# Reading a minibinder interface, one side chain at a time

The target is the zinc-specific metallo-regulatory protein from Negativicutes.

Target sequence: MKDTIHLLREKGFKVTPQRRAVIEALLECGKFPTAQQILEYVRKIHPEIGVDTVYRNLNLLADIGAIQQINVRGRDGNVFELTQGHHHHFICLGCGHTQCLDYCPVREKDLEQTATAYEFDIVSHSLEFYGFCQNCRVNRV

Starting binder sequence: SLIEELRILREEKRILNIMYDILFANSGYVDIKYLIEVDNKLDDVDERIDKVIREIKEEIASQ

Predicted complex (target, then binder):
């Protein structure tokens, strides 16, 4: 909560009651809520909030780096996660299970060499792995 | 009336959303202060809409 509010204010945005409710929903709706789950939570506090307002807030939070939007390659599209520093995800193609990777497999040396070789200033990167969880791997017949 | 005020606020929000979407899509080319300004206006309109809806509901509940 505190880090997200700080980032918004640092960027020059206000932190209104509706925006706080969206951030609270991201904290309370489990680790990887959908936009619909966030909307349902926020409507308990602000029953008349529009879908457009929820998506505006989610898109803004993603753009400033406060949340990650994760494509689970399923029928229901994307899930969202409050950014907890530099981390990545495994996504199961069989069931959609999403699991955090607790370390970064990209070495900083490799990023620095790539930035120099291509004359870029690397600001961020994202990396997600798509495969099959243990349950789906065993049941892949 | 409260219903007419709500209609006016919803039309204002529709216009601001169009402006916001254009600014957001072009955020790499425009000064971020314009996006922040429209975002603030949208927040103010949303708060006003929420207040008007609550007042309408309170009037209904008092009947």
């Amino acid at each position: 909560m505190k880090d997200t509010i700080h980032l918004l204010r640092e960027k020059g945005f206000k932190v209104t009651p509706q925006r706080r409710a969206v951030i609270e929903a991201l904290l309370e709706c489990g680790k990887f809520p959908t936009a619909q789950q966030i909307l349902e939570y926020v409507r308990k506090i602000h029953p008349e909030i529009g879908v457009d307002t929820v998506y505006r807030n989610l898109n803004l939070l993603a753009d400033i780096g406060a949340i990650q939007q994760i494509n689970v390659r399923g029928r229901d599209g994307n899930v969202f996660e409050l950014t907890q520093g530099h981390h990545h995800h495994f996504i199961c193609l069989g069931c959609g299970h999403t699991q955090c990777l607790d370390y970064c497999p990209v070495r900083e040396k490799d990023l620095e060499q790539t930035a120099t070789a291509y004359e870029f200033d690397i600001v961020s990167h994202s990396l997600e792995f798509y495969g099959f969880c243990q349950n789906c791997r065993v049941n892949r017949v | 009336s409260l219903i007419e005020e709500l209609r006016i606020l919803r039309e204002e929000k529709r216009i601001l959303n169009i402006m916001y979407d254009i600014l957001f899509a072009n955020s790499g080319y425009v000064d971020i202060k314009y996006l922040i300004e429209v975002d603030n206006k949208l927040d103010d309109v949303d708060e006003r809409i929420d207040k008007v809806i609550r007042e309408i509901k309170e009037e209904i509940a008092s009947q």

All structures and binding changes described here are computer predictions, not laboratory measurements.

## 1. D46Q

The starting design is the first reference. On its second helix, D46 forms a hydrogen bond with target T53 and a salt bridge with target R56. This candidate substitutes glutamine, which is neutral and one carbon longer.

Against the reference, D46Q is predicted to lose heavily on binding. The binder no longer settles into a reliable position, so there are no new contacts to interpret. Either the lost charge or the extra length could be responsible. D46 stays.

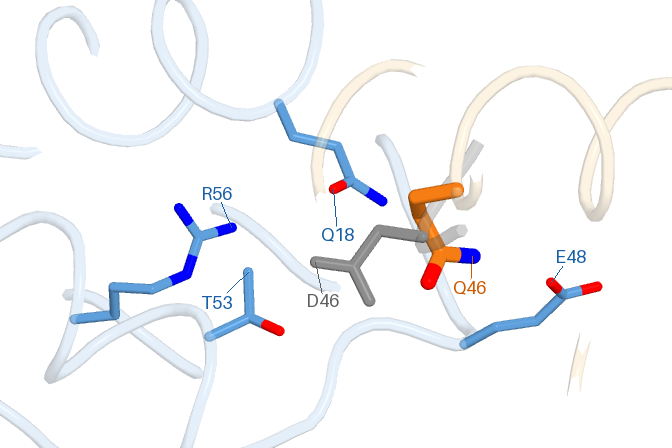
D46Q near target Q18, E48, T53 and R56, with the old side chain in gray, the new one in orange and target residues in blue. Dashes in these pictures mark polar contacts in a single prediction; a bond that most other predictions lack is treated as absent in the text.

## 2. D46N

Asparagine also removes the charge from binder D46, but keeps roughly the shape that sits against target T53 and R56.

For the D46N variant, predicted binding is about unchanged. N46 keeps the hydrogen bond to target T53 and gives up the salt bridge, while binder K13 loses its own hydrogen bond to T53. The charge seems dispensable in a side chain this short, which points to length as glutamine's problem. With no clear gain, the reference keeps D46.

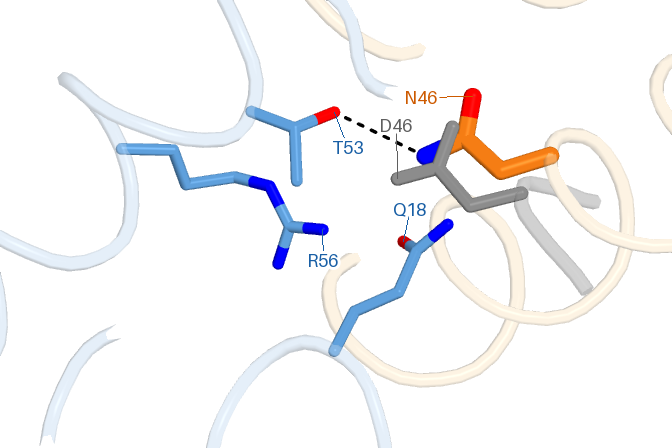
D46N beside target Q18, T53 and R56.

## 3. L42D

L42, also on the binder's second helix, rests against target R56. Aspartate replaces its hydrocarbon surface with a negative charge.

The L42D variant's modelled grip is far looser than before, and its placement on the target is uncertain. An acid beside an arginine sounds attractive, but binder D39, D43 and D46 already pair with that residue. Another may crowd like charges together while removing useful nonpolar support. L42 stays.

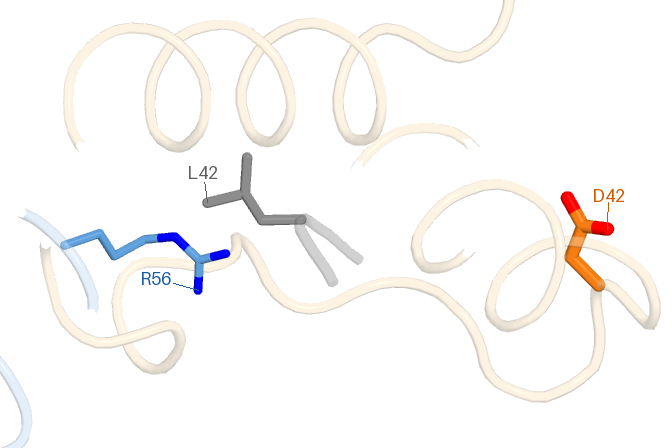
L42D laid onto the reference's pose, with target R56.

## 4. E12R

On the binder's first helix, E12 has no lasting contact with the target. Arginine reverses its charge.

Adding E12R is expected to make little difference to binding. R12 finds no steady partner either, although binder D46 now nestles against target T53. A position outside the interface can plausibly accept either charge. The substitution is not carried forward.

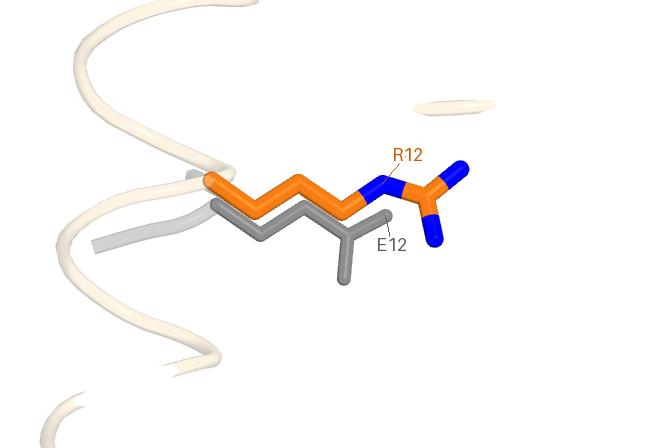
E12R, with no target residue close enough to be drawn.

## 5. Y20W

Y20 reaches from the binder's first helix to lie against target R56. Tryptophan offers a larger aromatic ring system.

Against the reference, Y20W wins on predicted binding. W20 touches the same arginine, so a new partner does not explain the gain. Aromatic faces interact favorably with arginine's flat, charged end, and the broader ring may cover it better. This candidate becomes the reference.

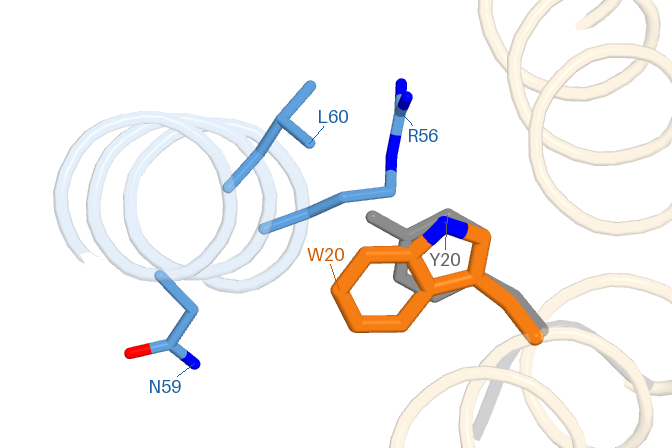
Y20W with target R56, N59 and L60.

## 6. L42I

Binder L42, still in contact with target R56, becomes isoleucine. The two side chains have the same atoms, but isoleucine branches closer to the backbone.

For the L42I variant, computed binding deteriorates. I42 still meets target R56, so the contacts alone do not explain the drop. Together with L42D, the result suggests that this position depends on leucine's shape as well as its nonpolar character. L42 is retained.

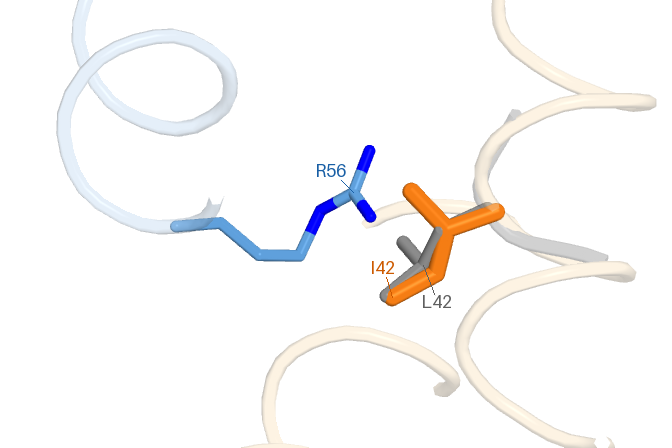
L42I next to target R56.

## 7. D39G

D39, on the binder's second helix, leans on target F13 and forms salt bridges with target R19 and R56. Glycine removes the side chain altogether.

The D39G variant's predicted hold on the target is much looser, and no dependable bound arrangement emerges. Glycine can supply neither the charge nor the packing, and its flexibility tends to destabilize helices. Any of these could contribute. The reference keeps D39.

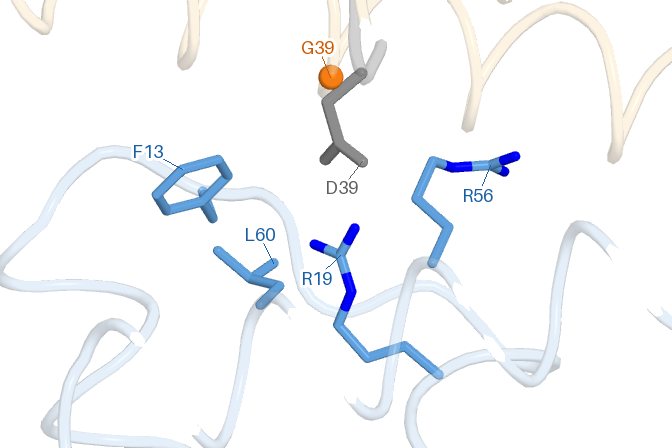
D39G among target F13, R19, R56 and L60.

## 8. D39I

Isoleucine puts a nonpolar side chain where binder D39 meets target F13, R19 and R56.

Adding D39I is expected to weaken binding, though less severely than glycine. I39 touches target F13 and R56 but cannot form salt bridges. Nearby, binder D43 loses its bridge to R56, binder N17 gains a hydrogen bond to it, and binder K13 brings a like charge close. Packing seems to compensate only partly for the disturbed charge network. D39 stays.

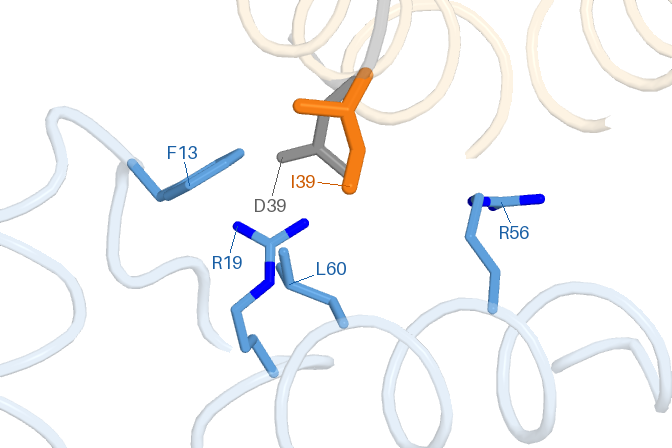
D39I with target F13, R19, R56 and L60.

## 9. D46I

In the current reference, binder D46 both packs against and hydrogen-bonds to target T53, and pairs with target R56. Here it becomes isoleucine.

Compared with the reference, D46I loses on modelled binding. I46 only grazes target Q18, T53 and R56. Binder N40 gains a hydrogen bond to the backbone of target K14, but binder K13 loses its bond to target T53, and binder I32 its contact with target F13. Position 46 appears to need a polar group, so the aspartate remains.

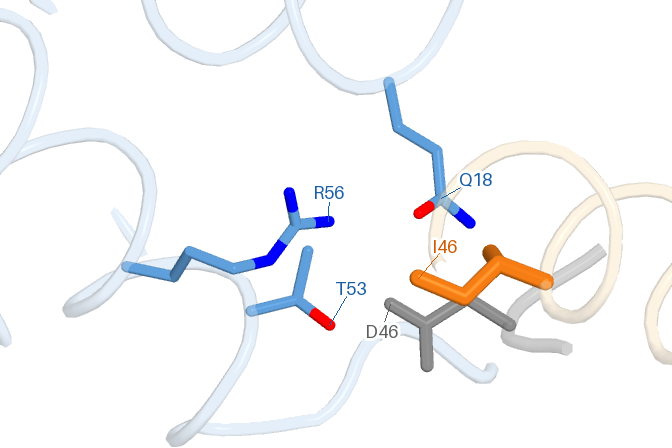
D46I near target Q18, T53 and R56.

## 10. N40D

N40, on the binder's second helix, lies against target K14. Aspartate keeps its shape and adds a negative charge.

For the N40D variant, binding is predicted to stay about the same. D40 touches the lysine without forming a salt bridge. Binder D44 already pairs with target K14, which may leave little for another acid to add. The reference keeps N40.

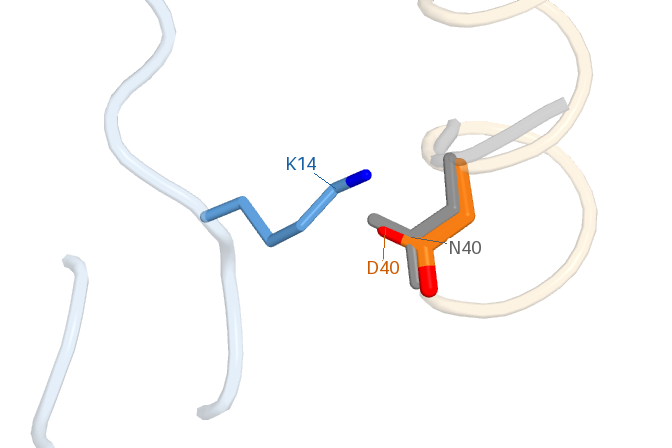
N40D beside target K14.

## 11. D50E

Farther along the binder's second helix, D50 just brushes target E48. Glutamate carries the same charge one carbon farther out.

The D50E variant's computed grip is tighter than before. E50 reaches H46, in a target loop, resting against it and forming a hydrogen bond. It also sits near the negative charge of target E48, but the histidine contact apparently outweighs that repulsion. D50E joins Y20W in the reference.

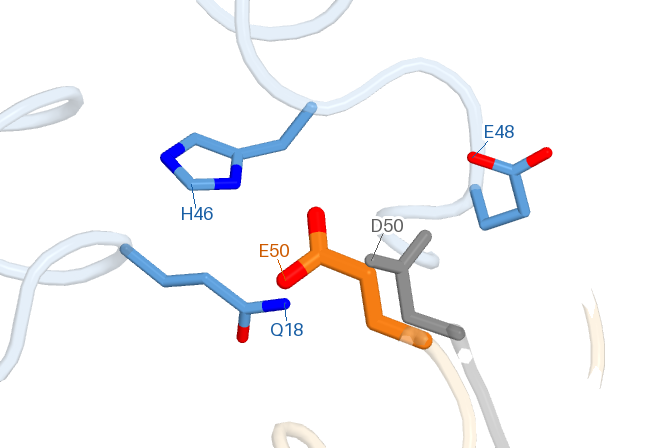
D50E with target Q18, H46 and E48.

## 12. E50R

Binder E50 now engages target H46 while lying close to target E48. Arginine makes the side chain longer and positive.

Adding E50R is predicted to make binding weaker. R50 forms no salt bridge with target E48, loses the hold on H46 and only skims target Q18. Binder D46 also stops packing against target T53. Reaching the histidine with a suitable group seems to matter more than complementing the nearby charge. E50 stays.

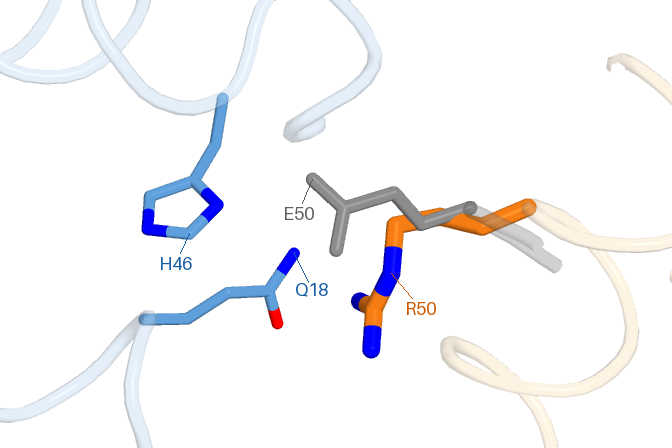
E50R near target Q18 and H46.

## 13. D39E

This candidate lengthens binder D39, the partner of target F13, R19 and R56, while preserving its charge.

Against the reference, D39E is predicted to lose by a wide margin. Yet E39 keeps the salt bridges and packs against target F13, R19, R56 and L60. Elsewhere, binder K13 ends up near the like charge of R56, and binder D46 loses its packing on target T53.

These changes do not clearly account for so large a drop. The longer acid may push its neighbors out of register. Alongside glycine and isoleucine, it suggests that the site needs both negative charge and short reach. D39 is retained.

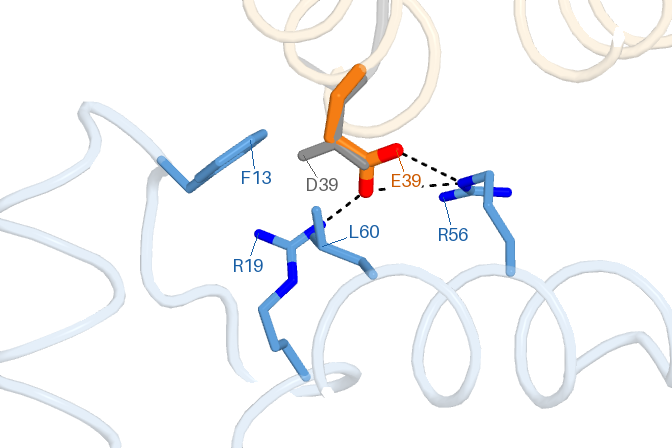
D39E among target F13, R19, R56 and L60.

## 14. I36F

I36, on the binder's second helix, sits against a target loop at G12 and F13. Phenylalanine is also hydrophobic, but larger and flat.

For the I36F variant, modelled binding deteriorates sharply. F36 keeps those partners and adds target K11, so no lost contact explains the result. The ring may be too bulky to let the helix seat properly against the loop. I36 stays.

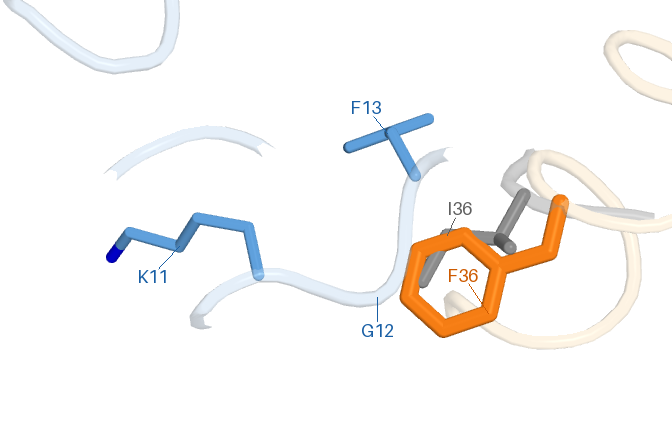
I36F beside target K11, G12 and F13.

## 15. D46E

Glutamate extends binder D46, keeping the acidic group that bonds to target T53 and R56.

The D46E variant's predicted grip is looser than the reference's, even though E46 makes the same kinds of contact with the same partners. Across this position, a short polar side chain seems to fit best: asparagine is tolerated, while nonpolar isoleucine and the longer glutamate and glutamine are not. Charge may soften the cost of length, since glutamine's drop is larger, albeit from an earlier reference. D46 remains.

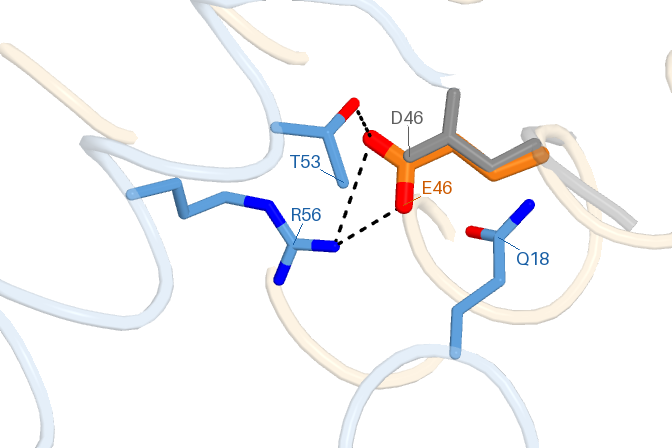
D46E with target Q18, T53 and R56.

## 16. S27R

S27, in the loop between the binder's helices, makes only glancing contact with target D63. Arginine adds length and a positive charge.

Adding S27R is expected to tighten binding. R27 lies against target D63 and forms a salt bridge with it, probably because it can span a gap that serine cannot. The substitution is carried forward with Y20W and D50E.

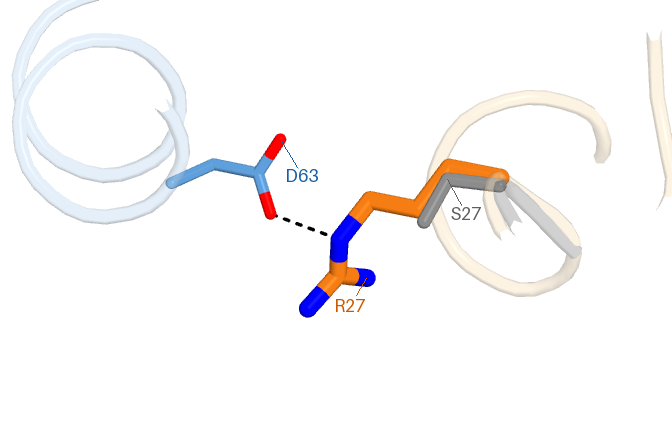
S27R next to target D63.

## 17. K57E

Near the end of the binder's second helix, K57 forms a salt bridge with target E48. Glutamate reverses its charge.

Against the reference, K57E roughly ties on predicted binding. E57 puts a like charge near target E48, so the contacts alone would suggest a loss. Perhaps this pair is exposed enough for water to screen attraction and repulsion alike. The reference keeps K57.

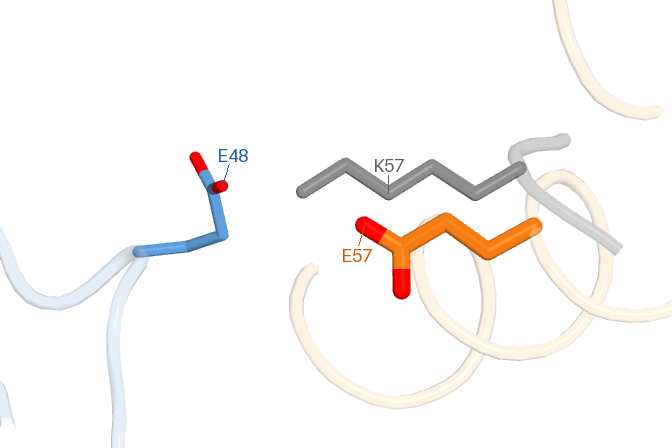
K57E beside target E48.

## 18. F24L

F24, on the binder's first helix, rests on target N59 and D63. Leucine is a smaller hydrophobic residue with no ring.

For the F24L variant, computed binding is essentially unchanged. L24 keeps the same partners, while binder W20 gains contact with target L60 and binder I32 with target F13. Nonpolar bulk seems sufficient here, with or without a ring. F24 stays.

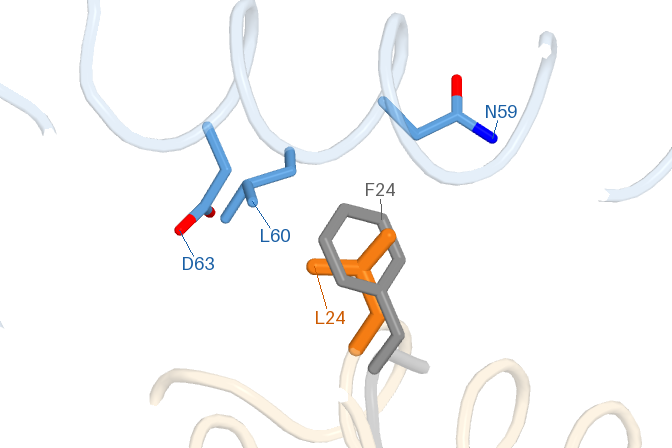
F24L with target N59, L60 and D63.

## The resulting design

The best design in the series is candidate 16, which carries Y20W/S27R/D50E. It is predicted to bind far better than the starting design, and its interface is modelled with confidence.

Final binder sequence: SLIEELRILREEKRILNIMWDILFANRGYVDIKYLIEVDNKLDDVDERIEKVIREIKEEIASQ

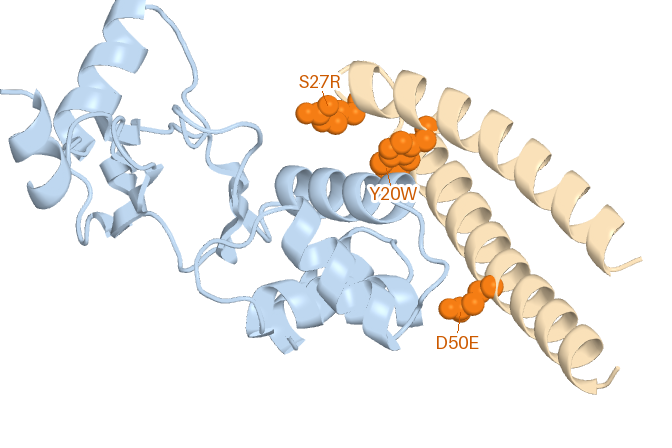
The whole final complex, with the target in pale blue, the binder in pale orange and the Y20W/S27R/D50E side chains as orange spheres.

## What this target wants from a binder

The predictions favor a binder that surrounds target R56 with short acids and well-fitted nonpolar surfaces. Binder D39 and D43 pair with target R19 and R56, though D43 is never varied here. Aspartate is preferred at binder position 39, leucine at 42 and tryptophan at 20. Position 46 needs a short hydrogen-bonding partner for target T53, either aspartate or asparagine, and isoleucine at 36 suits the target loop at G12 and F13.

Beyond that core, the predictions reward reach: glutamate at binder position 50 for target H46, and arginine at 27 for target D63. Binder positions 12, 24, 40 and 57 tolerate the one alternative tried at each.

The binder changes to avoid are longer or nonpolar side chains at 39 and 46, glycine at 39, aspartate or isoleucine at 42, phenylalanine at 36 and arginine at 50. In the core, even a substitution that keeps the chemistry and adds contacts can sharply weaken predicted binding, so side-chain size and shape deserve as much attention as charge.